Mutating a minibinder against Vibrio YgfX

The target, YgfX from Vibrio (possibly just one domain of it): MLLTTSAKCVRLYLTPSYLSKQVNIHCAILACFFIVHSDFPLAPSIWLIYLVVNTYLKHGLWVNPLVGELELELSHLGQSRCNDDEFSVRRTILLLDKVGILFVLKDGRRRMLWRDSLKEADYRHLLVWLKREH

The starting binder, 91 residues long: SNPAEQELKELLKLLDDLEDEVENAGDELSPITKKFLKKLLQISMKYTRKMIKDVENGTYSLAQQYKDKPAFRKDFNDDMAEAAADAAANQ

Predicted structure:
Amino acid sequence: MLLTTSAKCVRLYLTPSYLSKQVNIHCAILACFFIVHSDFPLAPSIWLIYLVVNTYLKHGLWVNPLVGELELELSHLGQSRCNDDEFSVRRTILLLDKVGILFVLKDGRRRMLWRDSLKEADYRHLLVWLKREH
Amino acid sequence: SNPAEQELKELLKLLDDLEDEVENAGDELSPITKKFLKKLLQISMKYTRKMIKDVENGTYSLAQQYKDKPAFRKDFNDDMAEAAADAAANQ
């Protein structure tokens, strides 16, 4: 076990994700379907619709995507950064690696690096690099 | 009835403000997504206005606020399902 690590920063540029947009619209459609088939009274149902649309506009309905300039530093106490948002990664979840990489941050937030935000070769290289950090 | 009417009017204002935000979101939302979200809000405002009118006419009690008229609910559900189907078909 190595307690001393050289900082190794991976710099990536992430384009806006088509997959993220598709997931968000389908989540909104699904939420609508759930509300229609619920036993909620009409007024609470309308409040739920307000919340769905407001959340969609402010944050998206799934996981807040990583877009733009990303600097990843996963070793020990390093700081990662996406544009102006600095964070430390607690866990990297690769269960859904066919669609993206889920980062769980030390502050409790979750961010998603979507597979289609990178060229395929860069994404596969990133996956190999992340899997070595097990 | 005044408390119920005030709650519904506040909800109507929030829905209207949010529809403006959707319209002004620019290129971040696709035209299909804007149409869908606006339709959800327009349906919501339509039925909120109907509830306000029932309260003003004295045909809507506080207990009725939490218990739907079956025809109202069915019409709301039909409008919402149409909006969702249109969004899914245009993806």

The site was a largely helical, hydrophobic stretch of the target, with a short loop around F40 and P41. The binder's first helix lay along target I46 to K58, its second crossed target I25, V53 and Y56, and its third covered target C32, V36 and the loop. Every binding call below came from a prediction of the interface, so structures and outcomes alike were computed, not measured. Mutations are always in the binder, and the baseline means the best design up to that point.

1. Carrying L14Y/L37V, the binder was predicted to bind about as well as the baseline. Tyrosine in helix 1 lay against target W47 and Y50, as leucine had. The shorter valine in helix 2 lost target Y56 and only grazed V53, though binder L40 picked up target C32. The baseline stayed.

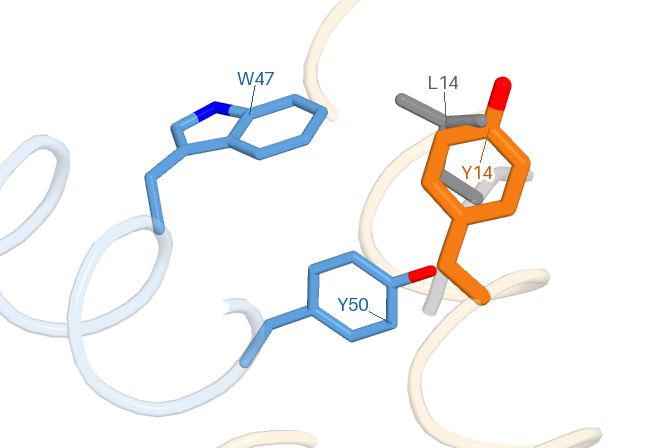
L14Y beside target W47 and Y50, with the old side chain gray, the new one orange and target residues blue. The close-ups each come from a single predicted structure, whose polar contacts are dashed; the text counts only contacts that most of the models share.

2. Per the model, F36Q/M80S probably left recognition of the target intact. Both polar replacements gave up hydrophobic contacts: position 36 in helix 2 with target A28 and I29, and position 80 in helix 3 with target C32, V36 and I49. Binder L40 and F72 reached target C32 and V36 respectively, which may have compensated. The pair was not kept.

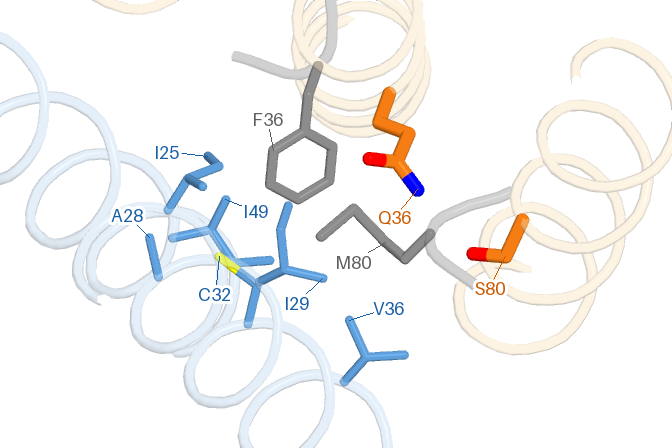
F36Q/M80S with target I25, A28, I29, C32, V36 and I49.

3. In terms of predicted binding, L41M/Q91R put the binder on par with the baseline. Methionine in helix 2 took over leucine's contact with target V53. At the C-terminus, arginine lost glutamine's hydrogen bond to target Q22 and its contact with I25, suggesting that these mattered little here. The baseline stood.

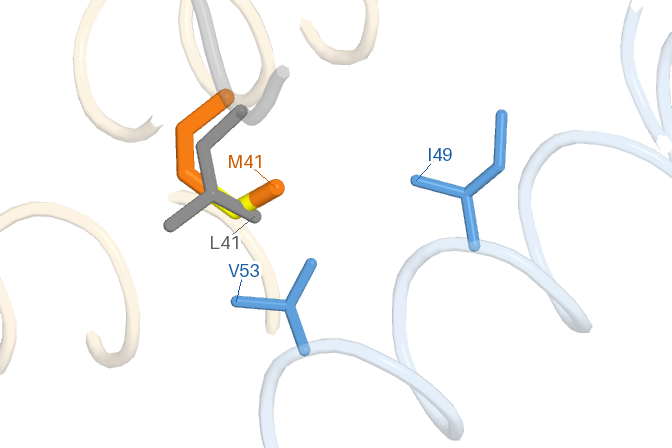
L41M near target I49 and V53.

4. The computed binding verdict on L11N/L18V was steady. In helix 1, asparagine let go of target I46 and only brushed W47, while valine kept target Y50, V53 and N54 but fell short of L57. This helix seemed to tolerate some trimming, but neither mutation was adopted.

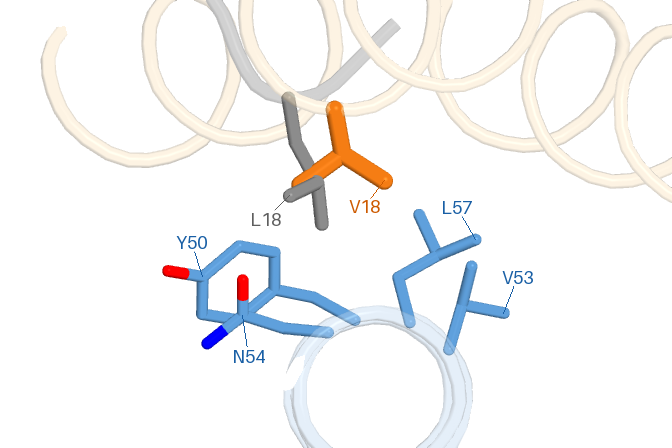
L18V with target Y50, V53, N54 and L57.

5. With L14F/L29F, the binder's predicted binding was essentially unchanged. Each phenylalanine met the same partners as its leucine: target W47 and Y50 for position 14, and target Y56 and L57 for loop position 29. The larger rings found nothing new, and the baseline remained.

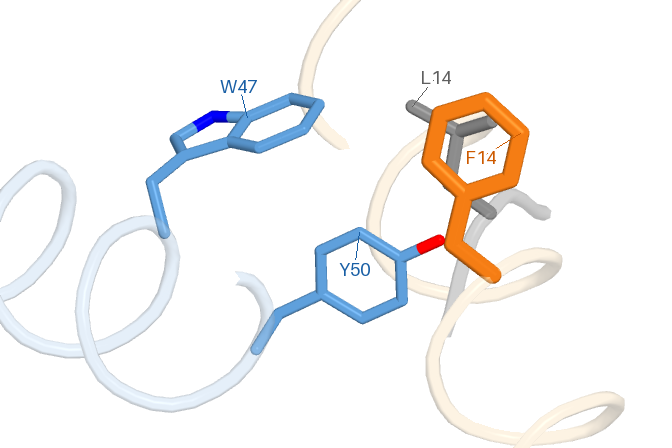
L14F next to target W47 and Y50.

6. According to the model, L14F/T33Y probably made no real difference to recognition. F14 again matched leucine's contacts. In helix 2, Y33 kept target I25, left Y56, reached I29 and hydrogen-bonded to H26. Binder E28 gained a salt bridge to target K21, but binder V22 and L37 lost target L57 and Y56. Gains and losses apparently cancelled, and the pair was set aside.

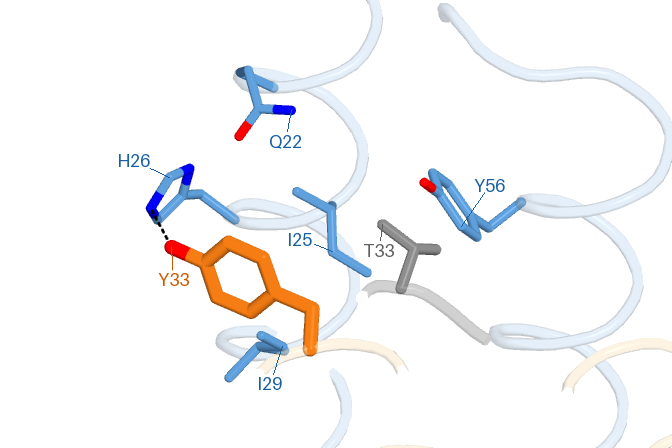
T33Y among target Q22, I25, H26, I29 and Y56.

7. For target binding, T33E/S44G was predicted to make the binder superior to the baseline. Threonine had simply rested against target I25 and Y56. Glutamate formed a salt bridge with target K21 and hydrogen-bonded to Y56 while still leaning on it, so its carboxylate suited both neighbors. Further along helix 2, glycine loosened the contact with target I46, while binder F36 and L40 gained target C32. The new polar pairing was the likelier cause, though it was not tested alone. This became the baseline.

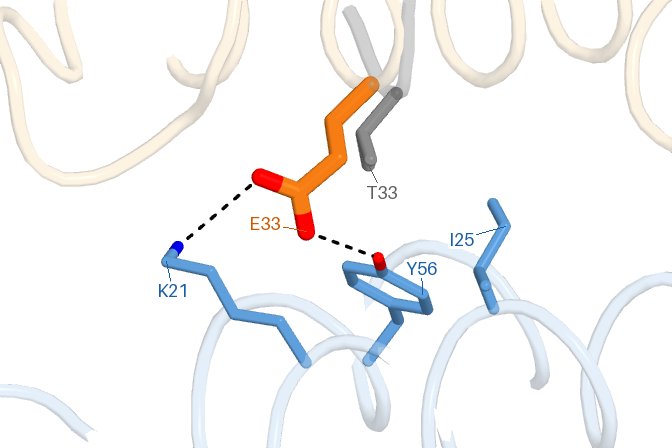
T33E with target K21, I25 and Y56.

8. The modelled verdict on K9E/R73K was that binding worsened. Position 9 stayed clear of the target. In helix 3, R73 had hydrogen-bonded to target S45 and the backbone of I35 and F40, whereas lysine merely lay against target V36 and H37, and the binder settled differently. Arginine's broad guanidinium can bridge several acceptors, which lysine's single amine probably could not manage here. Both mutations were dropped.

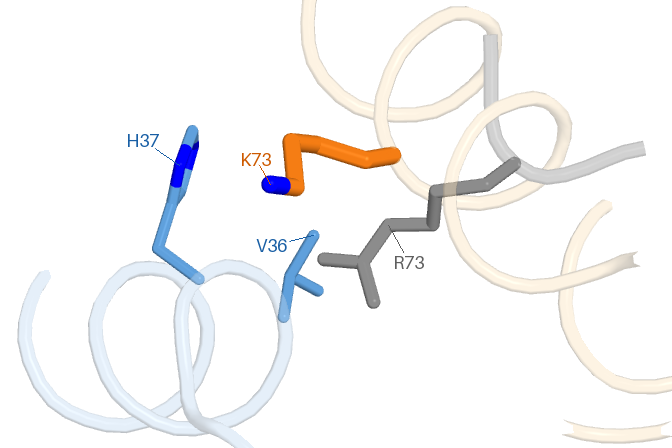
R73K near target V36 and H37, with the old binder overlaid on the new pose.

9. Carrying Q65A/D78K, the binder was expected to match the baseline in binding. Loop residue Q65 had only skimmed target P41, and alanine lost even that. Position 78 in helix 3 was out of contact with either charge. There was little at stake, and the baseline was retained.

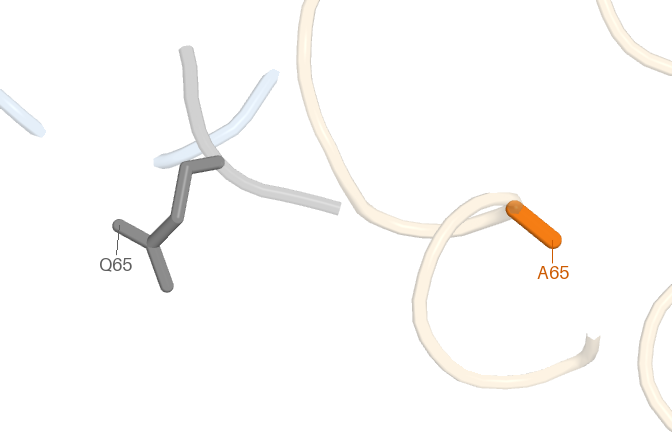
Q65A, with the old binder overlaid on the new pose and no target residue close enough to draw.

10. Per the model, Y47F/Q65A probably impaired recognition. In helix 2, Y47 had lightly touched target L42 and I46, and phenylalanine sat more firmly on L42. However, the binder moved, and its F36 came off target I25 and A28. Q65A had seemed harmless in trial 9, which pointed to the missing hydroxyl, although the contacts did not show why it mattered. The pair was rejected.

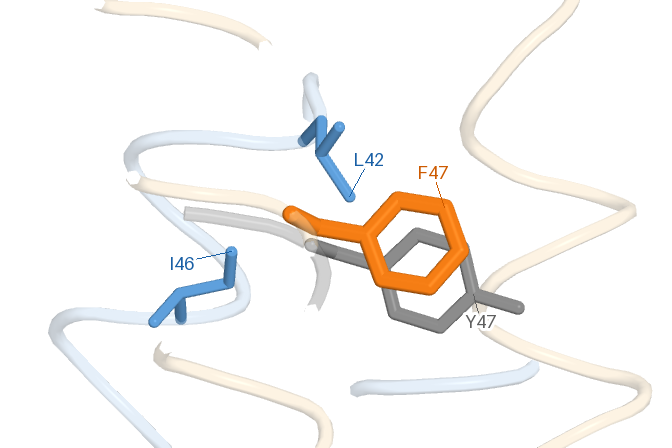
Y47F beside target L42 and I46.

11. In predicted binding, E33K/F76R left the binder far inferior to the baseline. K33 hydrogen-bonded to target Q22 but lost the links to K21 and Y56, putting like charges near each other. In helix 3, arginine kept F76's contacts with target I35, L42 and S45, lost I49, and added hydrogen bonds and a salt bridge to target D39. Those bonds may not have repaid the cost of burying a charge. Neither mutation was kept.

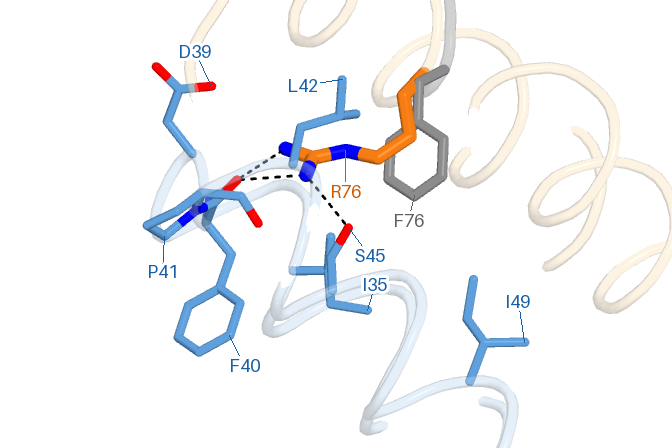
F76R with target I35, D39, F40, P41, L42, S45 and I49.

12. The computed verdict on L14P/M80L was improved binding. L80 retained methionine's contacts with target C32, V36 and I49 and added I35, while binder A88 reached target I29. A branched aliphatic side chain plausibly filled this patch better. P14 kept target Y50 but lost W47, and proline usually strains a helix, so any benefit from it was unexplained. Both went into the new baseline, their contributions unseparated.

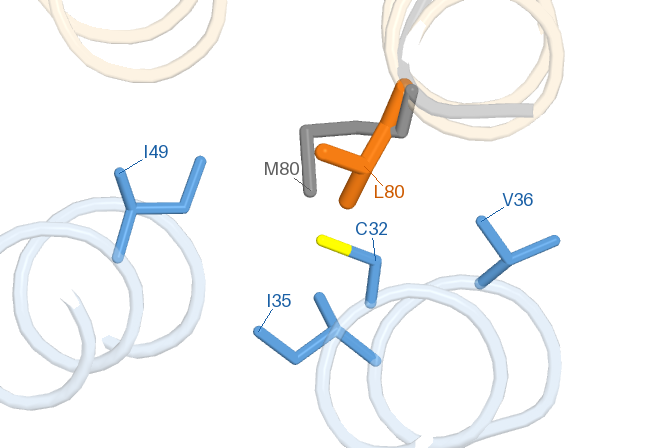
M80L against target C32, I35, V36 and I49.

13. With L11F/L80F, the binder was predicted to bind far more weakly than the baseline. F11 added target W47 to its contact with I46. F80 gained target F33 but gave up I35 and I49, and binder N77 lost its hydrogen bond to the backbone of target V36. The ring may have been too bulky for leucine's spot, though F11 could not be cleared. The baseline held.

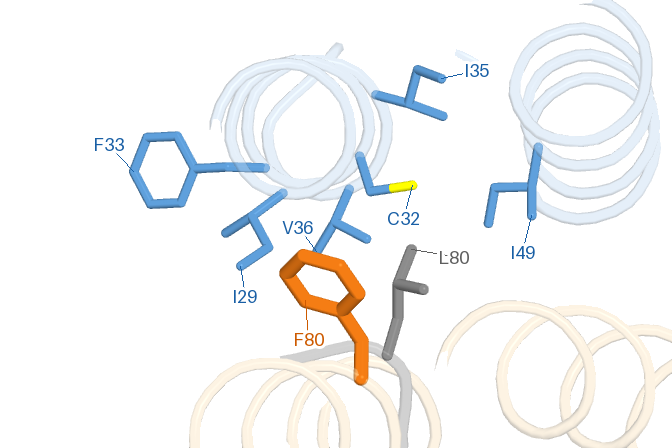
L80F among target I29, C32, F33, I35, V36 and I49.

14. The model suggested that E28Y/F36Y weakened recognition. Loop position 28 kept its backbone hydrogen bond to target K21. Y36 gained a hydrogen bond to the backbone of target A28 but lost C32, as did binder L80. Since glutamine at 36 had been tolerated in trial 2, the trouble may have been fitting a bulkier side chain, rather than polarity itself. The pair was discarded.

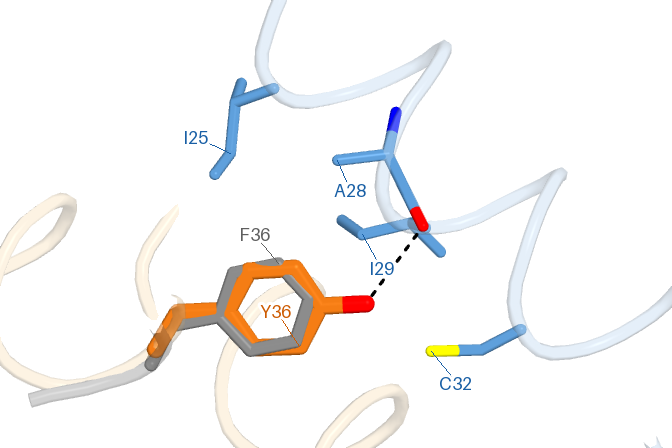
F36Y with target I25, A28, I29 and C32.

15. As for binding the target, E28M/L80Q was expected to put the binder far below the baseline. M28 lost the backbone bond to target K21, and Q80 left the hydrophobic patch of target C32, I35, V36 and I49. The binder repositioned, breaking its E33 salt bridge. Serine at 80 had been tolerated on the starting design, so the damage may have depended on the newer background or on M28. Neither was carried forward.

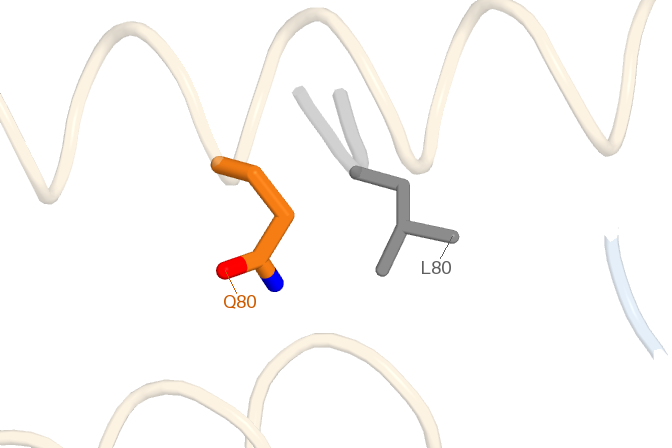
L80Q, with the old binder overlaid on the new pose and no target residue near enough to show.

16. For E10L/V55I, the predicted binding verdict was no change. Neither position, in helices 1 and 2 respectively, engaged the target before or after. Binder Y66 and F72 lost target P41 and L42 at no evident cost. The baseline stayed.

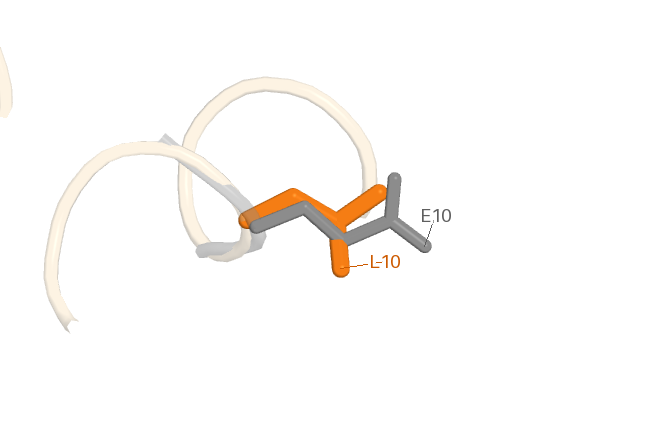
E10L, with no target residue close enough to draw.

17. Carrying E33Y/Y66I, the binder was severely impaired in predicted binding. Y33 contacted target I25, H26 and I29, as in trial 6, but this time it displaced glutamate's bonds to target K21 and Y56. In the loop, isoleucine lost tyrosine's contacts with target P41 and P44, and the binder sat differently. Either loss could have contributed, and the pair was dropped.

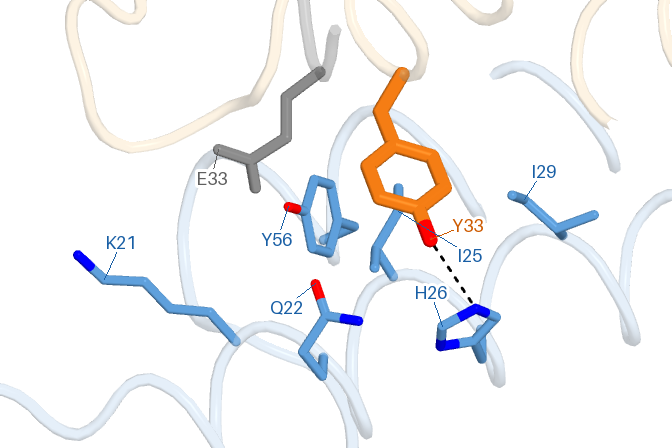
E33Y among target K21, Q22, I25, H26, I29 and Y56.

18. Per the model, F76E/Q91Y probably did major harm to recognition. E76 abandoned target I35, L42, S45 and I49, and binder R73 lost its bonds to the target backbone. Y91 stayed engaged with target Q22 and I25 and reached K21. A charge in this mostly hydrophobic pocket was the likelier culprit, consistent with trial 11. Both were rejected.

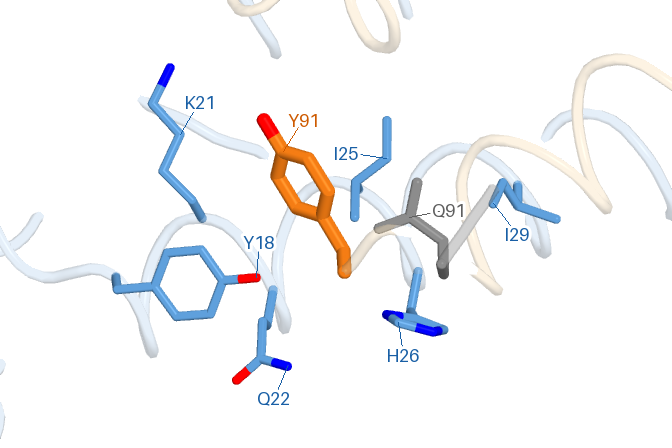
Q91Y near target Y18, K21, Q22, I25, H26 and I29.

19. In modelled binding, E33K/A81Y made the binder inferior to the baseline. Y81 in helix 3 firmed up alanine's faint contact with target F33, but K33 touched only target I25, again forfeiting K21 and Y56. The drop was smaller than in trial 11, hinting that F76R had added damage there. The baseline was kept.

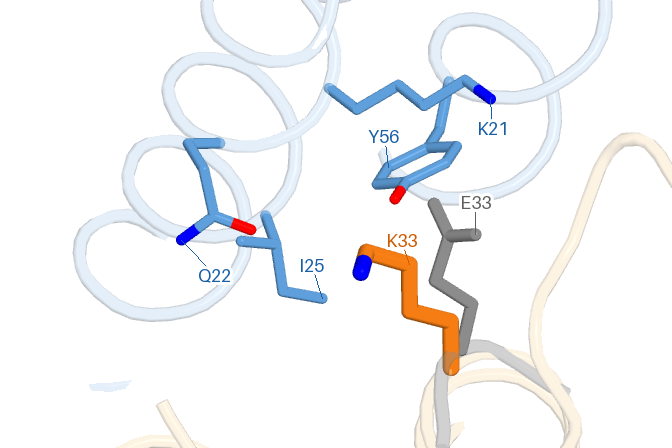
E33K with target K21, Q22, I25 and Y56.

The best design came from trial 12 and carried L14P/T33E/S44G/M80L. It was predicted to bind far better than the start, with a confidently modelled interface.

Its sequence: SNPAEQELKELLKPLDDLEDEVENAGDELSPIEKKFLKKLLQIGMKYTRKMIKDVENGTYSLAQQYKDKPAFRKDFNDDLAEAAADAAANQ

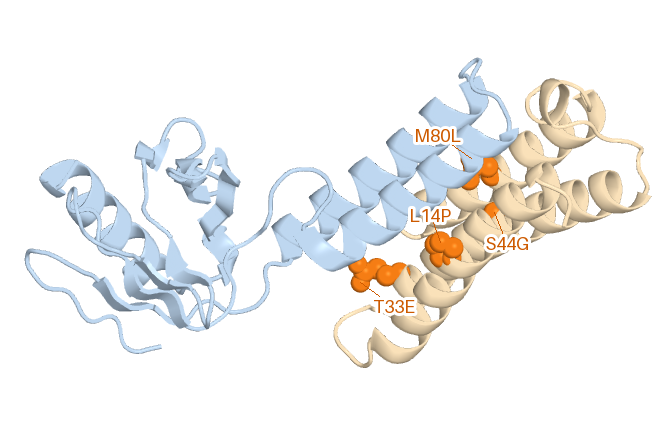
The final complex, with the target pale blue, the binder pale orange and side chains that differ from the start as orange spheres.

Overall, the predictions favored a hydrophobic core with polar anchors, although every trial paired two mutations, so single-position advice is inference. On the binder, they favored glutamate at 33 for target K21 and Y56, and arginine at 73 for target S45 and the backbone of I35 and F40. The core did best with phenylalanine at 76 against target I35, L42 and I49, leucine at 80 against target C32, I35, V36 and I49, and phenylalanine at 36 over target I25 to C32. Binder Y47, and possibly Y66, looked worth keeping, while positions 14, 18, 37 and 41 accepted other hydrophobic residues. The predictions argued against lysine at 33 or 73, either charge at 76, tyrosine at 36, and phenylalanine or glutamine at 80.